Student: How does a nanobody grip a patch of protein that mixes acidic side chains with arginines and a few nonpolar groups?

Tutor: It has to satisfy the charged and polar groups it takes out of water, while matching the surface's shape. Our target is a pyridoxamine 5'-phosphate oxidase N-terminal domain-containing protein from Actinomycetota. All structures and binding effects here are computed, not measured.

Student: The target sequence is: MTEADIARAILDENSFMTLATADASGTPWACPVWFATEDYHTLYWVSPPSARHSRNLAARPTVSIVVFDSTVRPNEGQAVYLMATAAQVPEADLERELAVYSRVSVRAGLGEWGLERVSGDARLRLYRATVTEHYILDPESPVETRIPVSP

The starting nanobody is: QVQLQESGGGLVQAGGSLRLSCAASGTIFNIHSSGWYRQAPGKEREFVATIYRNGRTDYADSVKGRFTISRDNAKNTVYLQMNSLKPEDTAVYYCAVKAELGPGSPFSRRYWGQGTQVTVSS

The predicted pose of the binder on its target:
């Protein structure tokens, strides 16, 4: 498998990503969210706009993301690390981008998502992260070193 | 808990074909991936092929173009069609399934079959 294949495998085999956000003063906040992707470059989740990670992103859209399988033995660990910008999906894009989230949700056995669940009086909104950099752990390094990959 | 049953192994001459099957049973929650690994005597177990929930497939370079992974979701069964077999394909082939530990669980585990022997004679 190529390094890009490793990154895609991790993103396909794990349902949650951890968002590392910060407020305006730089105070960090970590939050795991269930995520959807089809292209490995745009990642979607749903959250209340009032959640701390949502408020942090409204103030500072830069986010760092990690995806990994926490059930492996320590010497078998691998992860995907992402740098991204994130925002609530704007109304103009919402129907098209929600279709991606909904397809992934259905494949996961979790149900369809219609606009009524993420707009109007709904407490949730759809968010997207647009990834600018992907990394994995170097499988050949004796020390933990991240290497860039292009999934 | 997930139980995996491989079948379809055996002895075949070089250039021949075999089709492996792996049926998953027991309490099965959402499957993230299903695949095949192999282990020759004296060697480490190596990746062969995987099919993911979204339908994407990965293959080891040594089998690309000769092996095809597929699945039947209604039967919880994954298949490995192995064509143009070579003596170096001789190994025990293991089925592996990564599945959620419970409904809606953020955690999953890779389950393994007991293996099926494939022997390719010259």
């Amino acid at each position: 498998m190529t390094e890009a294949d490793i990154a895609r495998a991790i993103l396909d085999e794990n349902s949650f990503m951890t968002l590392a956000t910060a407020d305006a003063s730089g105070t960090p906040w970590a939050c795991p969210v269930w995520f959807a992707t089809e292209d490995y470059h745009t990642l979607y989740w749903v959250s209340p706009p009032s959640a701390r990670h949502s408020r942090n992103l409204a103030a500072r859209p830069t986010v760092s993301i990690v995806v990994f399988d926490s059930t492996v033995r320590p010497n078998e660990g691998q992860a995907v690390y992402l740098m991204a910008t994130a925002a609530q999906v704007p109304e103009a894009d919402l129907e098209r981008e929600l279709a991606v989230y909904s397809r992934v949700s259905v494949r996961a056995g979790l149900g369809e998502w219609g606009l009524e669940r993420v707009s109007g009086d709904a407490r949730l909104r759809l968010y997207r992260a647009t990834v600018t950099e992907h990394y994995i752990l170097d499988p050949e390094s004796p020390v933990e070193t991240r290497i860039p990959v292009s999934p | 808990q997930v139980q995996l049953q491989e079948s379809g192994g055996g002895l075949v001459q070089a250039g021949g074909s075999l089709r492996l099957s792996c049926a998953a049973s027991g309490t099965i929650f959402n499957i993230h991936s299903s695949g095949w690994y192999r282990q020759a005597p004296g060697k480490e177990r190596e990746f062969v092929a995987t099919i993911y929930r979204n339908g994407r497939t990965d293959y080891a370079d040594s089998v690309k173009g000769r092996f095809t992974i597929s699945r039947d979701n209604a039967k919880n069964t994954v298949y490995l069609q192995m064509n143009s077999l070579k003596p170096e394909d001789t190994a025990v082939y293991y089925c592996a399934v990564k599945a959620e530990l419970g409904p809606g669980s953020p955690f999953s585990r890779r389950y393994w079959g007991q293996g099926t022997q494939v022997t390719v004679s010259s």

Numbering runs sequentially along each chain, not by an antibody scheme. Which binds more tightly, this parent sequence or the mutant Tyr52→Phe/Asn54→Tyr/Lys98→Arg?

Tutor: The parent is predicted to, by far; the mutant has no reliable placement. In CDR2, Tyr52 rests against the target's Ala9, Asp12 and Glu13, and Asn54 hydrogen-bonds to Asp12. In CDR3, Lys98 forms a salt bridge with the target's Asp69. With three changes, none can be singled out.

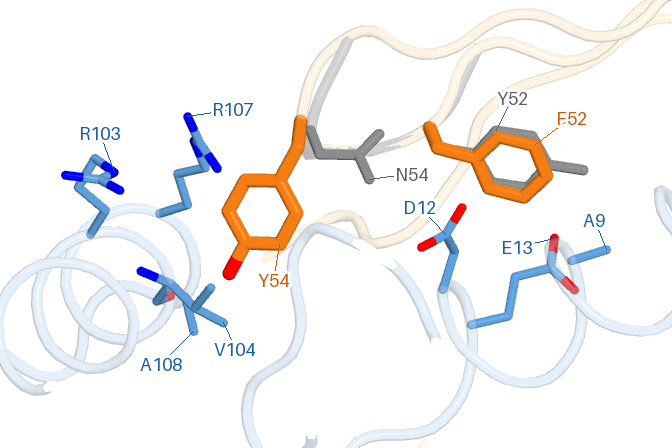
Asn54→Tyr and Tyr52→Phe overlaid on the parent's pose near target Ala9, Asp12 and Glu13, with old side chains gray, new ones orange and target residues blue. Dashes in these pictures mark polar contacts in a single prediction; the text goes by what most predictions agree on, which may be fewer bonds.

Student: Would you expect Lys98→His to help engagement?

Tutor: No, it should hinder it severely. Besides pairing with Asp69, lysine lies against the target's Glu13 and hydrogen-bonds to its backbone. Shorter, mostly neutral histidine probably cannot do all that, and no convincing complex emerges.

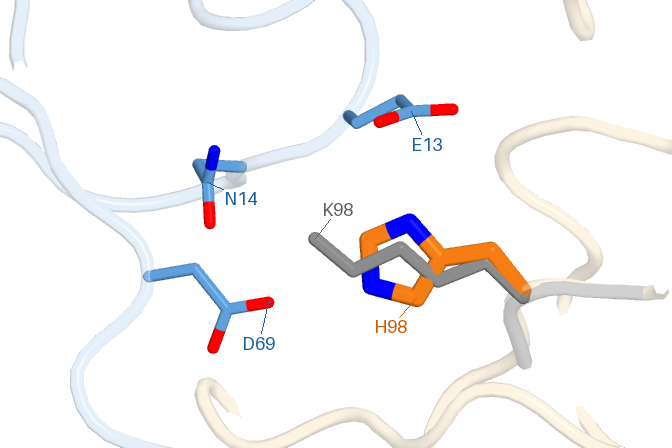
Lys98→His overlaid on the parent's pose, with target Glu13, Asn14 and Asp69.

Student: How would binding shift with Ser33→Gly/Lys98→Arg/Glu100→Leu?

Tutor: It would likely weaken sharply, leaving the pose uncertain. Glycine removes CDR1 Ser33's hydroxyl, a partner for the target's Glu13, while CDR3 Glu100 only grazes the target's Ser15. Both mutants with Arg98 fare badly, but neither isolates it.

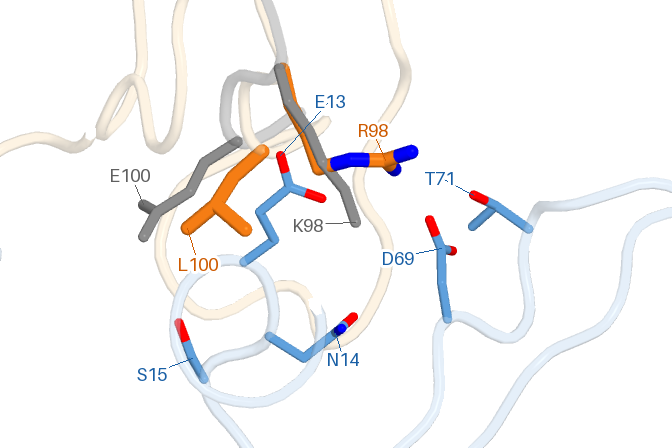
Lys98→Arg and Glu100→Leu overlaid on the parent's pose, with target Glu13, Ser15 and Asp69.

Student: After Arg56→Thr, how well does the nanobody bind?

Tutor: Probably far less well, with no dependable pose. This CDR2 arginine salt-bridges the target's Asp12, hydrogen-bonds to Tyr40 and lies against Arg8. Threonine would relieve the like-charge pairing with Arg8, but presumably loses more by giving up reach and charge.

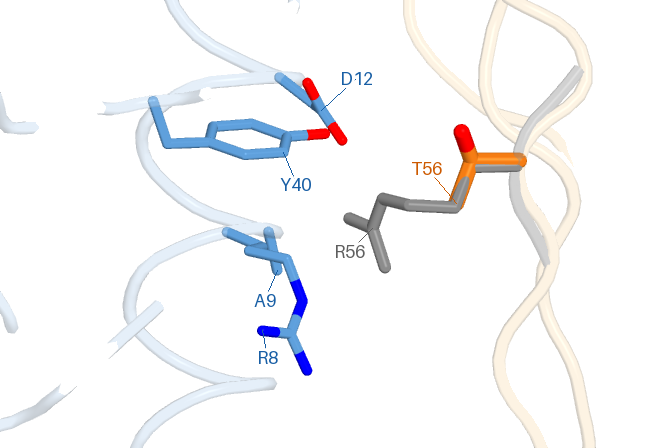
Arg56→Thr overlaid on the parent's pose, with target Arg8, Asp12 and Tyr40.

Student: Compare Ser33→Asn with the parent. Which holds tighter?

Tutor: The parent, by a wide predicted margin. Serine sits against the target's Glu13 and hydrogen-bonds to it. Asparagine can donate hydrogen bonds too, yet yields no trustworthy pose, perhaps because it needs more room.

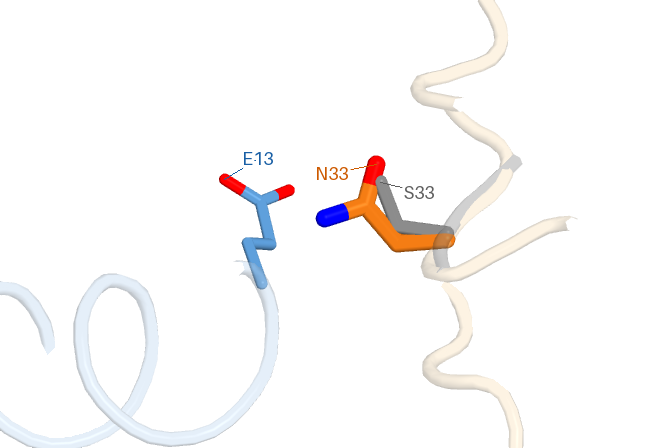
Ser33→Asn overlaid on the parent's pose beside target Glu13.

Student: Should Ser33→Lys help?

Tutor: No, it should hurt greatly. A positive charge might suit the target's Glu13, but the binder has no credible placement. Considering asparagine too, I infer that this spot needs a small hydrogen-bond donor.

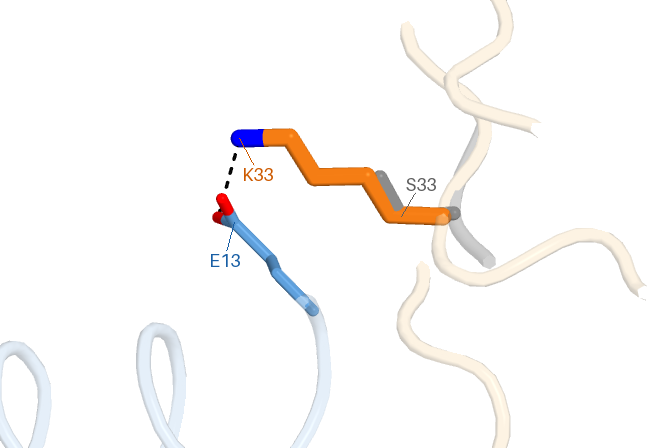
Ser33→Lys beside target Glu13.

Student: Which way would Ser108→Ala move binding?

Tutor: Steeply down, in the prediction, with the pose unresolved. This CDR3 serine hydrogen-bonds to the target's Thr71 through its own backbone, which alanine retains, so the contacts don't explain the loss.

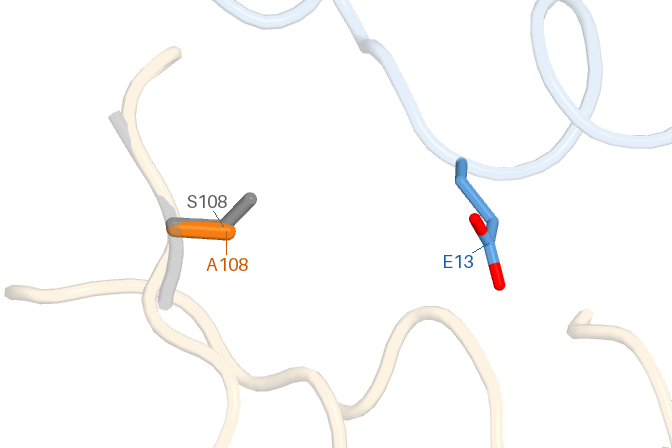
Ser108→Ala overlaid on the parent's pose, with target Glu13.

Student: How good is binding after Asn30→Gln/Tyr52→Gln/Asn54→Asp?

Tutor: Probably much poorer, with no settled pose. CDR1 Asn30 hydrogen-bonds to the backbone of the target's Ala108, and glutamine alters its reach. Tyr52's ring goes, and Asp54 would bring negative charge toward the target's Asp12. Any of these could contribute.

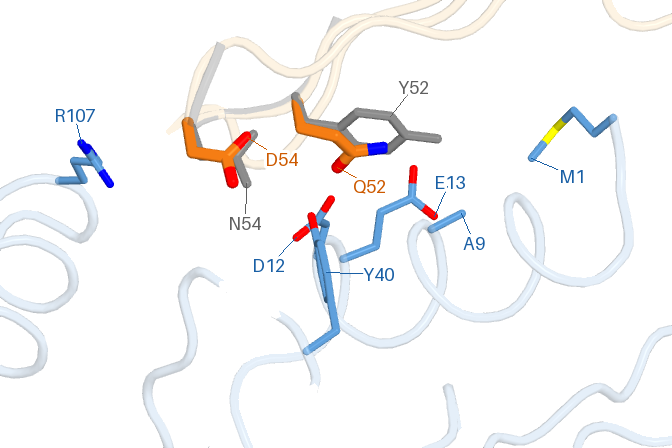
Tyr52→Gln and Asn54→Asp overlaid on the parent's pose, with target Ala9, Asp12, Glu13 and Tyr40.

Student: Which binds more tightly, Tyr52→Lys or the parent?

Tutor: The parent is strongly favored in the models, which cannot place the mutant with confidence. Tyrosine covers the target's helix at Ala9, Asp12 and Glu13. Lysine complements the acids, but probably cannot replace that broad contact.

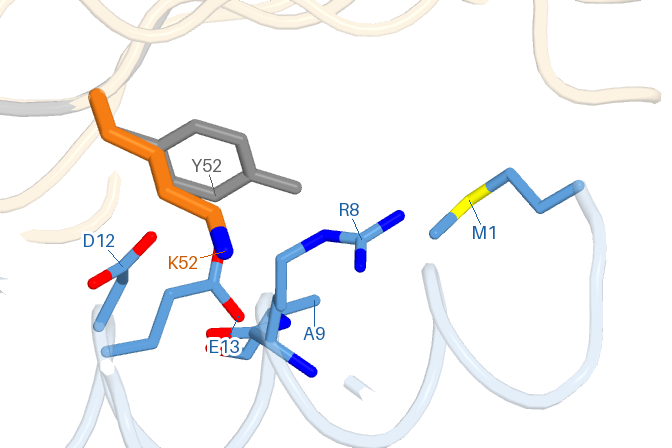
Tyr52→Lys overlaid on the parent's pose, with target Ala9, Asp12 and Glu13.

Student: Would you expect Glu100→Asp to help?

Tutor: Yes, it should, and this becomes the parent sequence. Either acid only brushes the target's Ser15, but the binder's His32 now packs against Ser15 and hydrogen-bonds to it. Asn30 trades its hydrogen bond for packing on the target's Ala108, and Ser108 loses its bond to Thr71. The shorter side chain may let the loops settle differently.

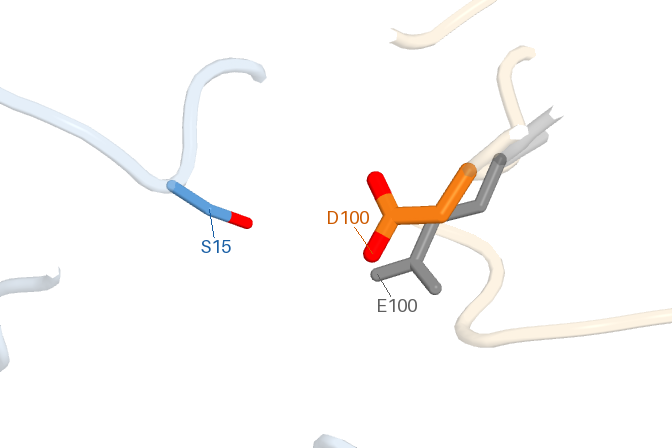
Glu100→Asp beside target Ser15.

Student: How would binding respond to Asn30→Ser?

Tutor: It would likely fall a long way, with no reliable pose. Asn30 now leans on the target's Ala108. Serine is smaller, but that one contact hardly explains so large an effect.

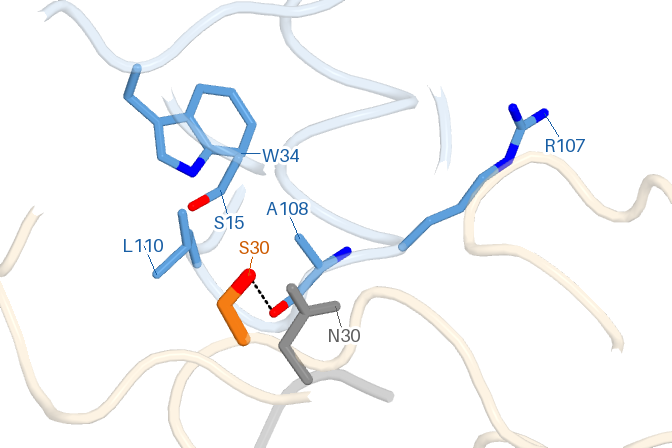
Asn30→Ser with target Arg107, Ala108 and Leu110.

Student: And how well does it bind after Gly104→Ala?

Tutor: Probably less well. This CDR3 glycine skims the target's Phe16 and Leu110, whereas alanine makes no lasting contact. The binder's Arg53 gains a hydrogen bond to the backbone of target Arg107, evidently without compensating. The added methyl may disturb the loop's shape.

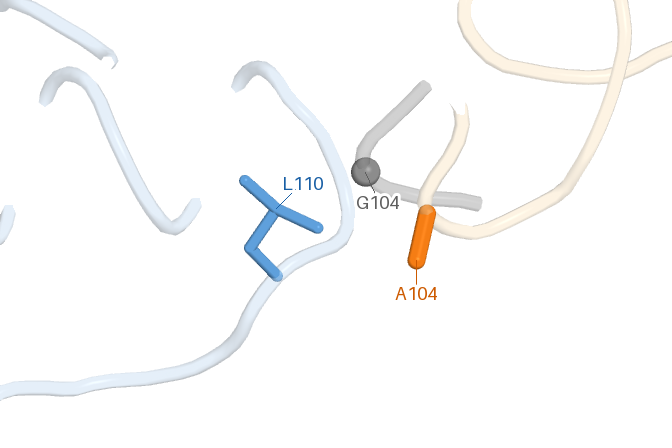
Gly104→Ala near target Leu110.

Student: Compare Phe29→Tyr/Asn30→Ser/His32→Leu with the parent. Which is tighter?

Tutor: The mutant is predicted to be, so all three CDR1 changes carry forward. Neither ring at 29 contacts the target steadily here, and Ser30 keeps the packing on target Ala108. Leu32 stays against the target's Glu13, giving up histidine's contacts with Asn14 and Ser15. The contacts don't account for the gain, but since Ser30 alone does badly, its effect evidently depends on its neighbors.

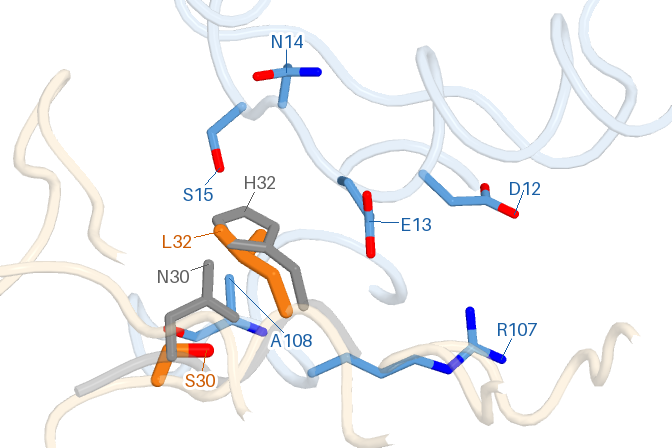
His32→Leu and Asn30→Ser with target Glu13, Asn14, Ser15 and Ala108.

Student: Would Ile31→Pro help engagement?

Tutor: Yes, it is expected to, and it joins the parent sequence. Neither residue has a steady target contact, but Ser30 gains a hydrogen bond to the backbone of target Arg107, and Asp100 gains one to target Ser15. Proline restricts the backbone and may hold CDR1 in a useful shape.

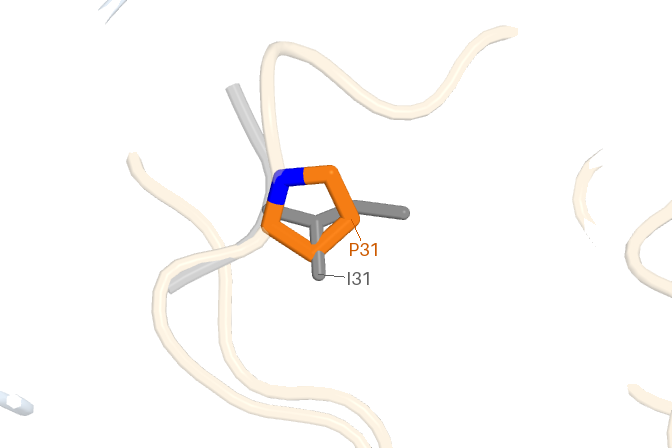
Ile31→Pro, with no target residue near enough to draw.

Student: How would binding shift with Leu32→Gly?

Tutor: It would likely weaken drastically, and the pose becomes doubtful. Histidine and leucine both pack against the target's Glu13. Glycine has no side chain to do so and may also loosen the loop.

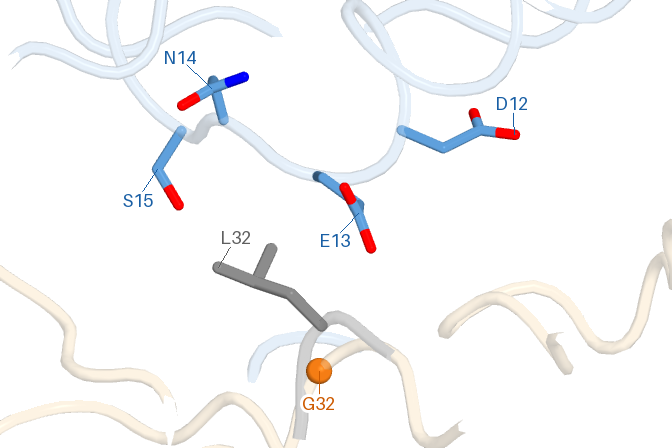
Leu32→Gly overlaid on the parent's pose, with target Asp12, Glu13, Asn14 and Ser15.

Student: After Pro106→Phe, how well does it bind?

Tutor: Probably far worse, without a convincing pose. This CDR3 proline rests on the target's Phe16. Phenylalanine could stack there in principle, but may be too bulky or forfeit a bend that proline maintains.

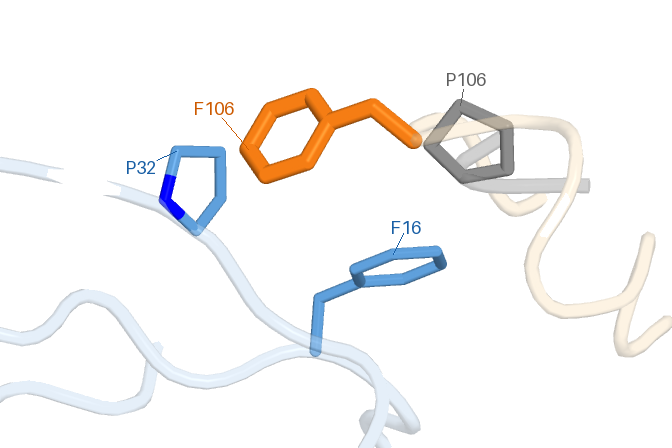
Pro106→Phe with target Phe16 and Pro32.

Student: Which grips more tightly, Arg110→Leu or the parent?

Tutor: The parent, by a large computed margin. This CDR3 arginine salt-bridges the target's Glu13. Leucine cannot, which plausibly explains why the mutant has no dependable placement.

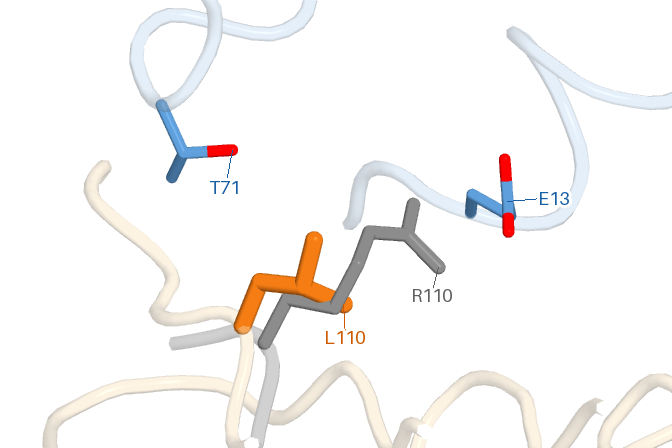
Arg110→Leu with target Glu13 and Thr71.

Student: So which design is best overall?

Tutor: The one carrying Phe29→Tyr/Asn30→Ser/Ile31→Pro/His32→Leu/Glu100→Asp, predicted to bind far better than the start. Its sequence is: QVQLQESGGGLVQAGGSLRLSCAASGTIYSPLSSGWYRQAPGKEREFVATIYRNGRTDYADSVKGRFTISRDNAKNTVYLQMNSLKPEDTAVYYCAVKADLGPGSPFSRRYWGQGTQVTVSS

Its interface is modelled with confidence. In this final model, Tyr29 also reaches the target, hydrogen-bonding to the backbone of Ala108 and Gly109.

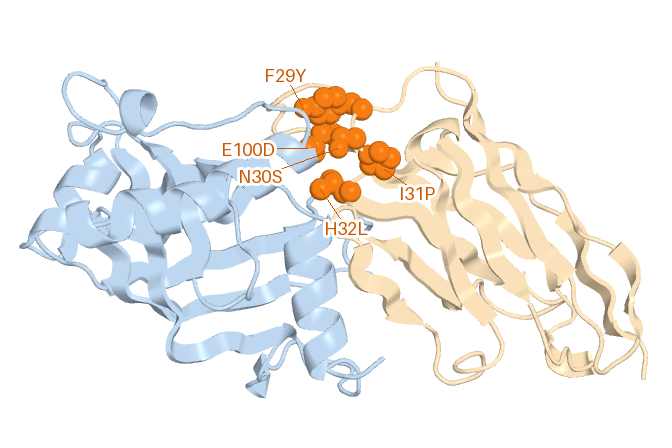
The final complex, target pale blue and binder pale orange, with side chains that differ from the start as orange spheres.

Student: What does this target want from a binder?

Tutor: The predictions favor surrounding its acids with well-fitted partners. Target Glu13 takes a small hydroxyl at binder position 33, arginine at 110 and a packing side chain at 32. Lys98 links that glutamate to target Asp69. Target Asp12 takes Arg56, a tyrosine ring at 52 and a hydrogen bond from Asn54, though that asparagine is never changed alone.

Around this core, the predictions favor Tyr29, Ser30, Pro31 and Leu32 together in CDR1, and the shorter acid Asp100 beside target Ser15. CDR3 does best keeping Gly104, Ser108 and, against target Phe16, Pro106. Avoid removing the salt bridges, enlarging 33, 104 or 106, stripping the side chain from 32, or adding lysine merely because an acid is nearby.